Scientist: The target is CLUMA_CG013527, isoform A, from Clunio marinus.

Target sequence: MLSKNSRMLNISQLTQVPNVSPMKKLKSLYLFENSIETLTKEDLSENLELEVIWLYHNKLKYIEASAFEQLPKLRVVDLTHNRCIDMKRNQNDQLPFYNAINEKCSERPVEENEIETLARSELF

Starting minibinder: SSFIDEVPEEQQAEIKAILEAAQEKVQEAIETSPEAQEKFDNVMAAIEEGDIEALSGEIDDLLSSIDLTRLQRVAMRFAFIDQYEARVEELAQ

Predicted structure:
């Protein structure tokens, strides 16, 4: 039976959005208090029933706004206490939320191993 | 239903113990601090109203003031979510 909500509790902190694509009926995604650094459109592209996404207290540095914009039923997003953004989305004033994402979270961070590679190549 | 039932079976006893320890710390804070009692009341009000938008911040305000480990905070947040979801189901009927 597919879950309506994700209650992913790991003793070790998550560093990536887990593969939720099989959970087609997922309405709420609760991923607070992890170490997630990125959110892409693909992470959520199969979860069109999502209404609530809680990602507060993570380490988000890169967010594709299209990850949220593709979700027709989405009404609540909490991105407070992250690296690139500290905001919630709500029904009454969505424009500042998406403007902030596009302004502050749209440049893909360079991975640590990519930094080492770039330093060796003397390119940046 | 409890979020503990959704945890892998081999971890359920550990998570239950973490939750119980966290609940004791929260209860002690509520009993000794009017500020903690007020924050707890705010969480319960958000649950009663089915106000998911307010709930995350109210839980954060309460739990950030109590000396809890990460797993204790996570367990407490899921316990409050369990109550919220039960309440929302009641409101939909």
């Amino acid at each position: 039976m597919l879950s309506k909500n994700s209650r992913m509790l790991n003793i070790s902190q998550l560093t990536q959005v887990p593969n939720v694509s099989p959970m087609k009926k997922l309405k709420s995604l609760y991923l607070f208090e992890n170490s997630i650094e990125t959110l892409t459109k693909e992470d959520l592209s199969e979860n069109l029933e999502l209404e609530v996404i809680w990602l507060y207290h993570n380490k988000l540095k890169y967010i594709e706004a299209s990850a949220f914009e593709q979700l027709p039923k989405l009404r609540v997003v909490d991105l407070t206490h992250n690296r690139c953004i500290d905001m919630k989305r709500n029904q009454n004033d969505q424009l500042p939320f998406y403007n902030a994402i596009n302004e502050k979270c749209s440049e893909r961070p360079v991975e640590e191993n990519e930094i080492e590679t770039l330093a060796r190549s003397e390119l940046f | 239903s409890s979020f503990i039932d959704e945890v892998p079976e081999e971890q359920q006893a550990e998570i239950k113990a973490i939750l119980e320890a966290a609940q004791e710390k929260v209860q002690e804070a509520i009993e000794t601090s009017p500020e903690a009692q007020e924050k707890f009341d705010n969480v319960m009000a958000a649950i009663e109203e089915g106000d998911i938008e307010a709930l995350s911040g109210e839980i954060d305000d309460l739990l950030s003031s109590i000396d809890l480990t990460r797993l204790q905070r996570v367990a407490m947040r899921f316990a409050f979510i369990d109550q919220y979801e039960a309440r929302v189901e009641e409101l939909a009927q």

All structures and binding outcomes here are computed predictions, not measurements.

What does I52K+Y84R do to the binder?

Colleague: It is predicted to be severely damaging, with no reliable bound arrangement. The binder's loop residue I52 lies against the target's strand residues V52 and W54, while Y84 in helix 4 has no lasting contact. Lysine probably suits that hydrophobic patch poorly, though the edits aren't separated.

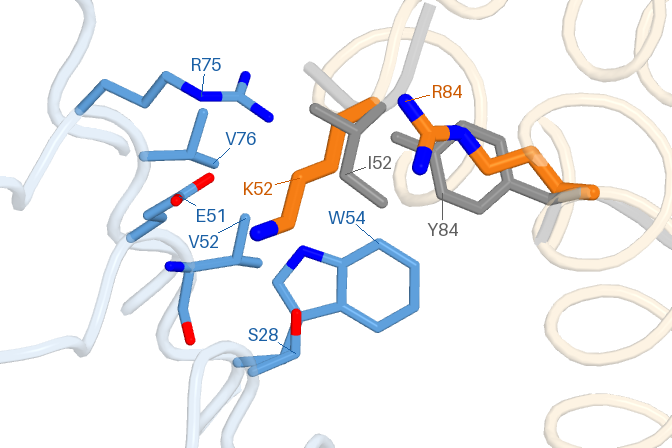
I52K+Y84R overlaid on the baseline pose near target V52 and W54, with old side chains gray, new ones orange and target residues blue. Here and below, any dashes link polar atoms that lie close in one sampled model; some don't hold up in repeat predictions, and the text doesn't count them.

Scientist: And D60S+R70E?

Colleague: That pair is predicted to be strongly deleterious, and its placement is uncertain. In helix 3, D60 hydrogen-bonds to target H57 and H81. In helix 4, R70 donates hydrogen bonds to target N34 and the backbone of N10, I11 and E33. Glutamate cannot do that, and may repel E33.

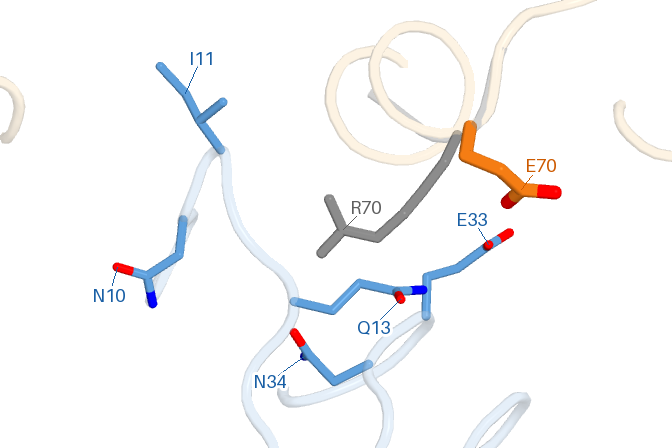
R70E overlaid on the baseline pose near target N10, I11, E33 and N34.

Scientist: What about E53Y+R70H+I81F?

Colleague: This mutant is also predicted to be very damaging, leaving no trustworthy complex. In the baseline, loop residue E53 makes a backbone hydrogen bond with target K88, and I81 in helix 4 nestles against target Y30, F32 and W54. Phenylalanine might crowd those rings, and histidine may lack R70's reach.

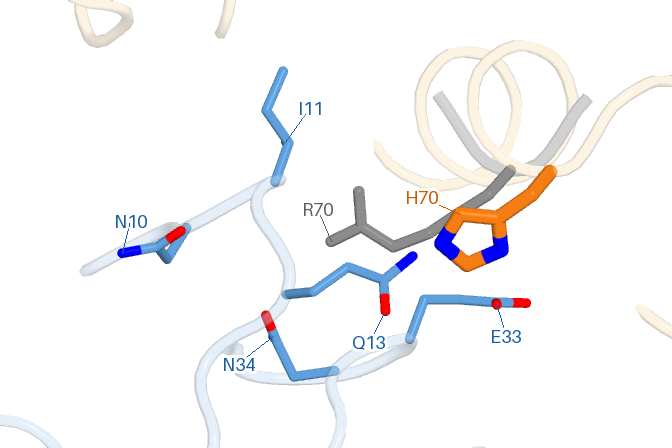
R70H beside target N10, I11, Q13, E33 and N34.

Scientist: Suppose R70H comes with I52M instead?

Colleague: I52M+R70H is predicted to be highly deleterious, again without a dependable placement. Methionine keeps position 52 hydrophobic, so suspicion falls on losing the binder's R70, although that edit never appears alone.

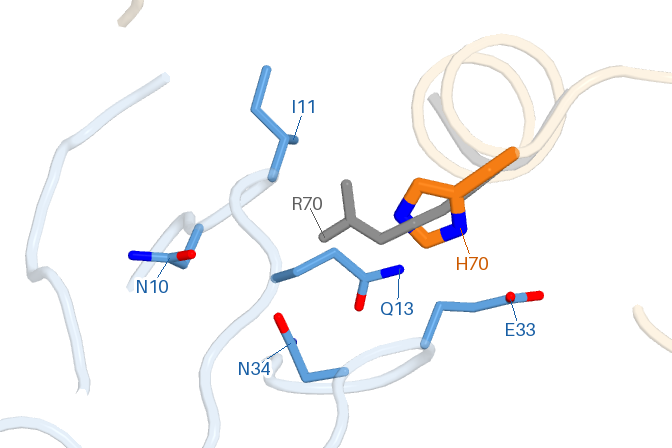
R70H among target N10, I11, E33 and N34.

Scientist: How does S64W+A79L fare?

Colleague: It is predicted to be beneficial and becomes the baseline. S64 in helix 3 had no persistent contact, whereas tryptophan rests against target H57 and hydrogen-bonds to it. Position 79 in helix 4 stays out of the interface. The large ring plausibly explains the gain, but an indirect contribution from leucine is possible.

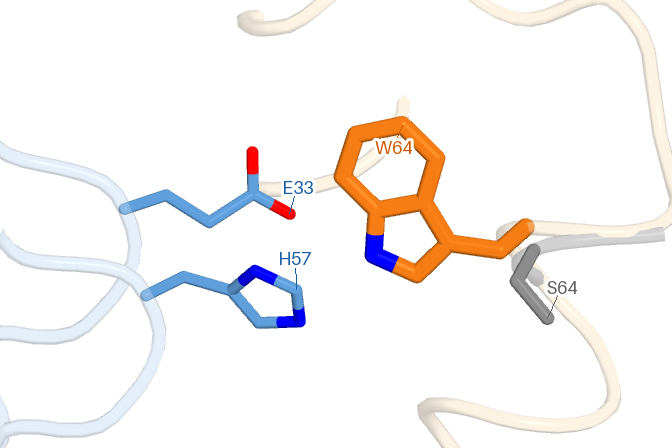
S64W beside target E33 and H57.

Scientist: Next is E6D+F78G.

Colleague: That is predicted to be damaging. Loop residue 6 goes from grazing the target to forming a salt bridge with its R7, and binder R70 gains a backbone bond to target S12. But F78 in helix 4 covered target R7, L9, Y30 and F32, and glycine only brushes L9. Lost packing and glycine's helix-loosening tendency may outweigh the gains.

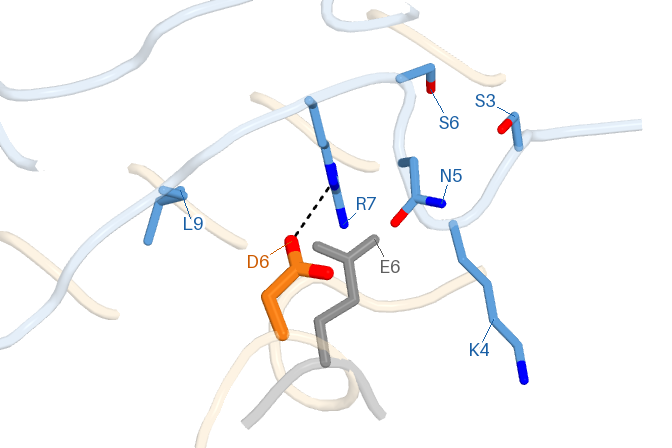
E6D near target S3, S6 and R7.

Scientist: What happens with S56W+W64H?

Colleague: The pair is predicted to be severely deleterious, and no convincing complex emerges. S56 in helix 3 fits against target W54 and Y56 while hydrogen-bonding to D78, a space where tryptophan may be too bulky. The binder also gives up W64's broad ring beside target H57.

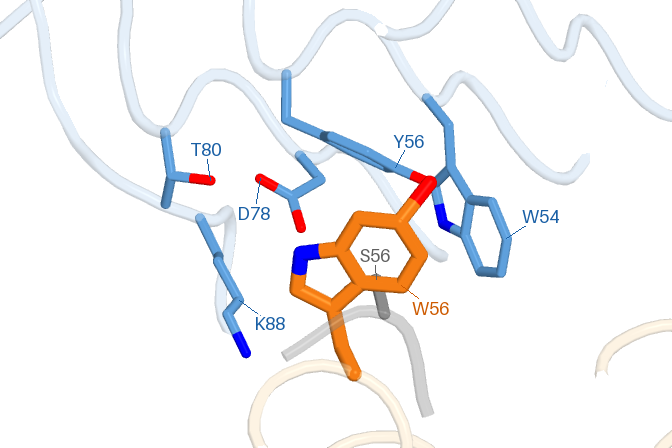
S56W near target W54, Y56 and D78.

Scientist: And I15V+L71E+L79S?

Colleague: Together they are predicted to be neutral, so the baseline stays. In helix 4, glutamate drops L71's contact with target I11, while V15 in helix 1 picks one up, perhaps compensating. Position 79 remains uninvolved, suggesting its leucine matters little.

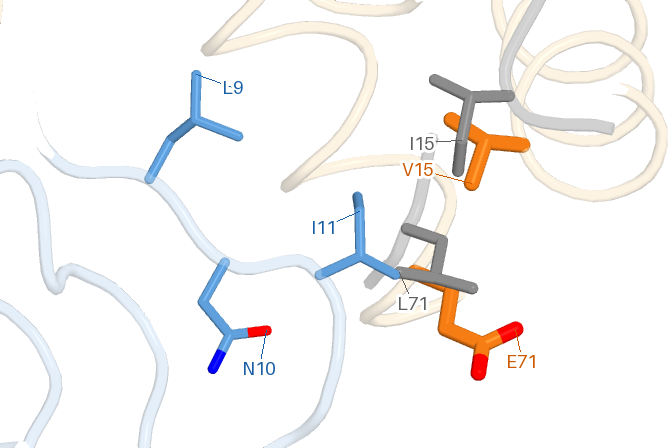
I15V+L71E near target L9, N10 and I11.

Scientist: What of E14W+W64L+V74I?

Colleague: This one is predicted to be strongly damaging. Leucine loses W64's hydrogen bond and most of its contact with target H57, while position 14 in helix 1 loses a faint touch on target I11. In helix 4, I74 keeps target F32 and adds E33, but binder F78 leaves target L9. Losing W64 is a plausible cause, though not an isolated one.

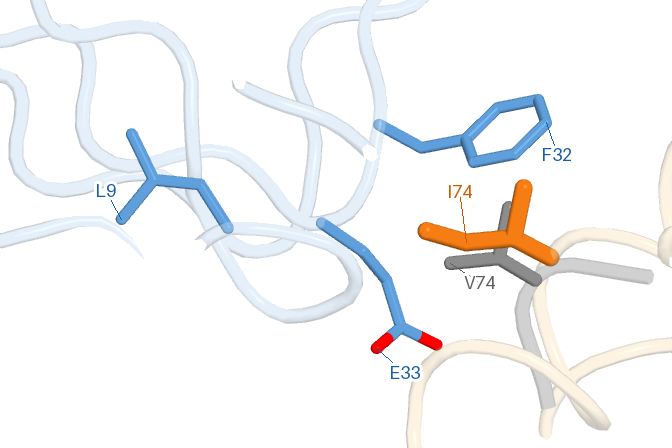
V74I beside target L9, F32 and E33.

Scientist: How about D60E+R77T+F78H?

Colleague: The combination is predicted to be advantageous and is carried forward as the baseline. E60 keeps the hydrogen bonds to target H57 and H81. In helix 4, T77 retains target F32 but gives up Y56 and the salt bridge to E33, while H78 keeps only target R7 and F32. Meanwhile, binder W64 now touches and hydrogen-bonds to target E33. Shortening residue 77 may make room for that, but no edit can be credited alone.

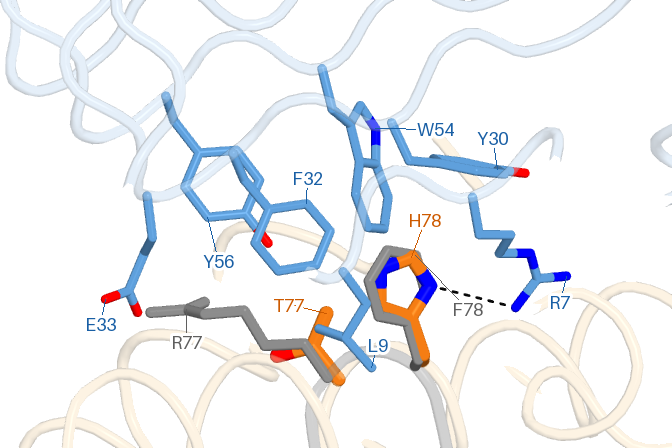
F78H+R77T near target R7, F32, E33 and Y56.

Scientist: What does L71V+H78N do?

Colleague: It is predicted to be tolerated, without displacing the baseline. Valine preserves the hydrophobic contact with target I11. Asparagine trades H78's contacts for light touches on target L9 and F32, and binder V7 leaves target L9. The contacts don't explain why this costs so little.

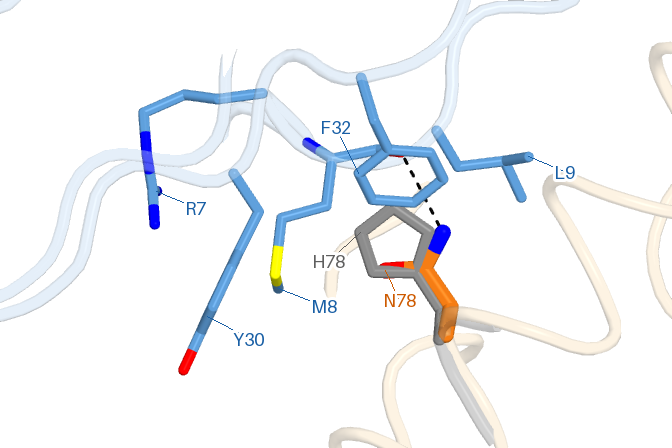
H78N near target R7, L9 and F32.

Scientist: And R73L+T77M+Y84M?

Colleague: That mutant is predicted to be very deleterious, with its position on the target unresolved. Leucine cannot keep the salt bridge from R73 in helix 4 to target E33, and M77 might crowd target F32. Binder Y84 only skimmed target Y30 and R75. The lost charge pairing seems a likely contributor.

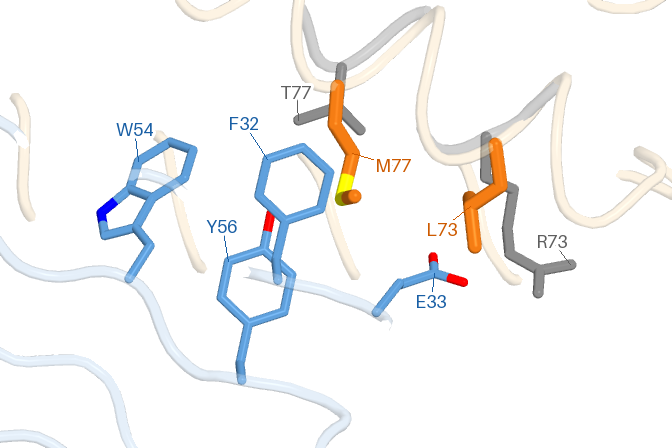
T77M+R73L overlaid on the baseline pose near target F32 and E33.

Scientist: What about I15V+W64R?

Colleague: Those edits are predicted to be neutral, leaving the baseline unchanged. V15 still meets target L9. Like tryptophan, R64 lies along target H57 and hydrogen-bonds to it, and it forms a salt bridge with target E33. Offsetting this, perhaps, binder E60 nears E33's like charge and loses its bond to target H81, and binder R70 loses target N34.

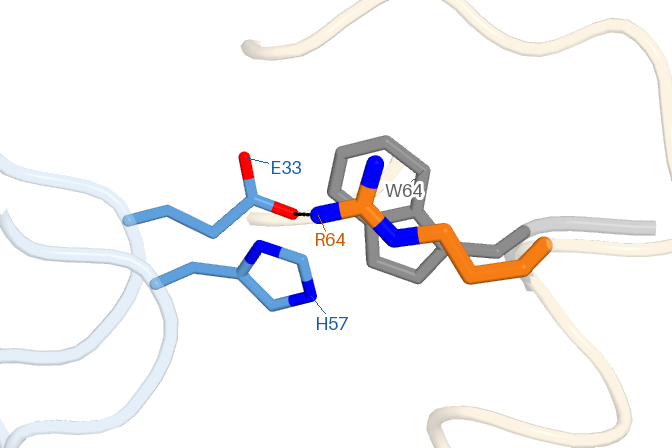
W64R beside target E33 and H57.

Scientist: How does E6Q+L71W+V74S turn out?

Colleague: It is predicted to be highly damaging. Glutamine loses E6's salt bridge to target R7, and serine largely abandons V74's hydrophobic contacts with target L9 and F32. W71 spreads across target N10, I11 and S12, but touching more residues evidently needn't mean fitting better.

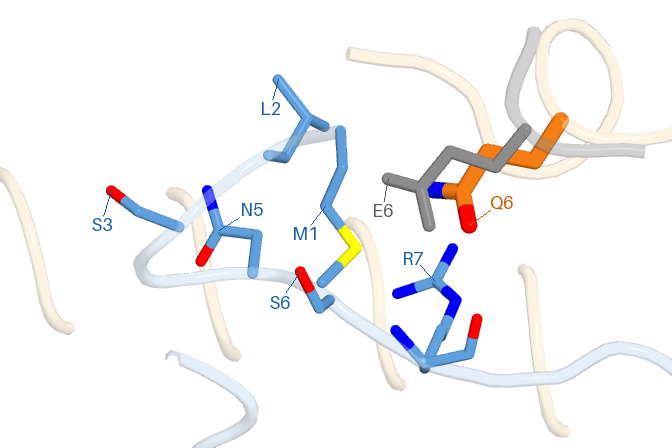
E6Q near target N5, S6 and R7.

Scientist: And I15E+L55W+E60R?

Colleague: The mutant is predicted to be severely deleterious, and the binder shifts. W55 in helix 3 still meets target W54. R60 exchanges hydrogen bonds to the target's histidines for one to T80 and a salt bridge to D78. E15 leaves target L9, as do binder F3 and V7. Disrupting that hydrophobic cluster may matter more than the new polar contacts.

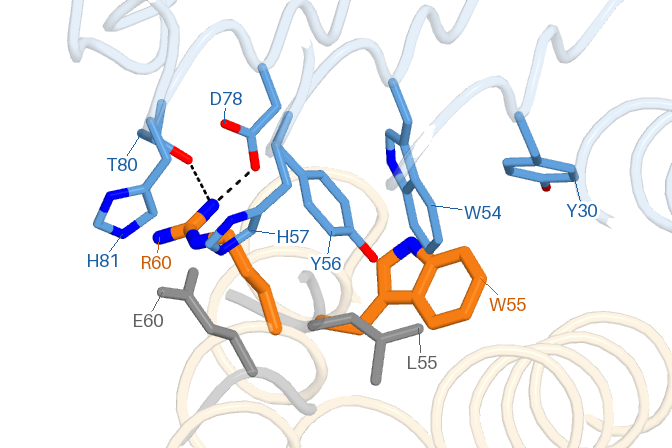
E60R+L55W near target W54, H57, D78 and T80.

Scientist: What does E6L+E60F give?

Colleague: It is predicted to be tolerated, and the baseline stands. L6 stays against target R7 without the salt bridge, while binder H78 gains a backbone hydrogen bond to R7. F60 replaces hydrogen bonds with ring contacts to target Y56 and H81. Neither acidic side chain therefore seems essential.

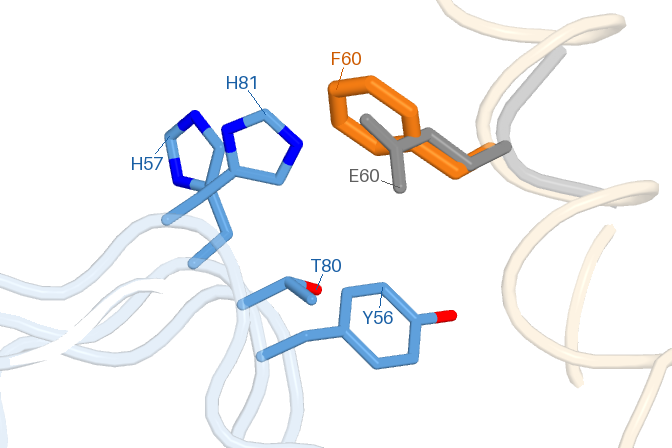
E60F beside target Y56, H57 and H81.

Scientist: Which design comes out best overall?

Colleague: The one carrying D60E+S64W+R77T+F78H+A79L. It is predicted to bind far better than the start, with a confidently modelled interface.

Its sequence: SSFIDEVPEEQQAEIKAILEAAQEKVQEAIETSPEAQEKFDNVMAAIEEGDIEALSGEIEDLLWSIDLTRLQRVAMTHLFIDQYEARVEELAQ

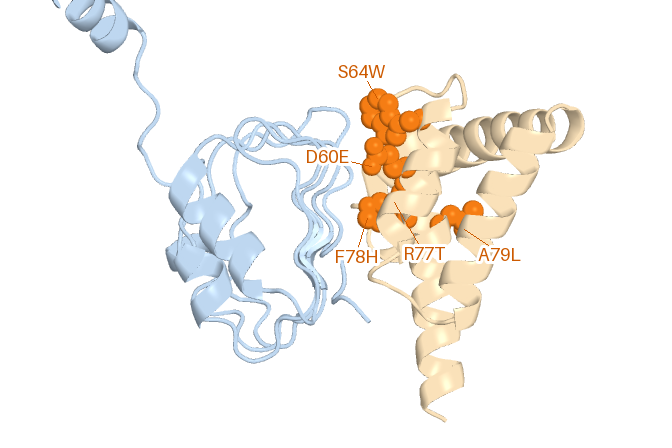
The whole final complex, with the target pale blue, the binder pale orange and side chains that differ from the start as orange spheres.

Scientist: What does this target want from a binder?

Colleague: The predictions favor hydrophobic cover: binder I52, L55 and I81 around target W54, V74 against L9 and F32, and F3, V7 and I15 around L9. They also favor a small polar residue at binder position 56, beside target D78.

Around target E33, they favor arginines at binder positions 70 and 73, and a large hydrogen-bond donor, tryptophan or arginine, at 64 that also reaches H57. Binder D82 and E85 pair with target R7, though neither is varied. Position 60 accepts an acid or phenylalanine, threonine suits 77, and 78 accepts phenylalanine, histidine or asparagine.

The predictions disfavor replacing R70 or R73, charging 15 or 52, enlarging 56, and putting glycine at 78 or serine at 74. Since these edits all come in combinations, each preference remains an inference.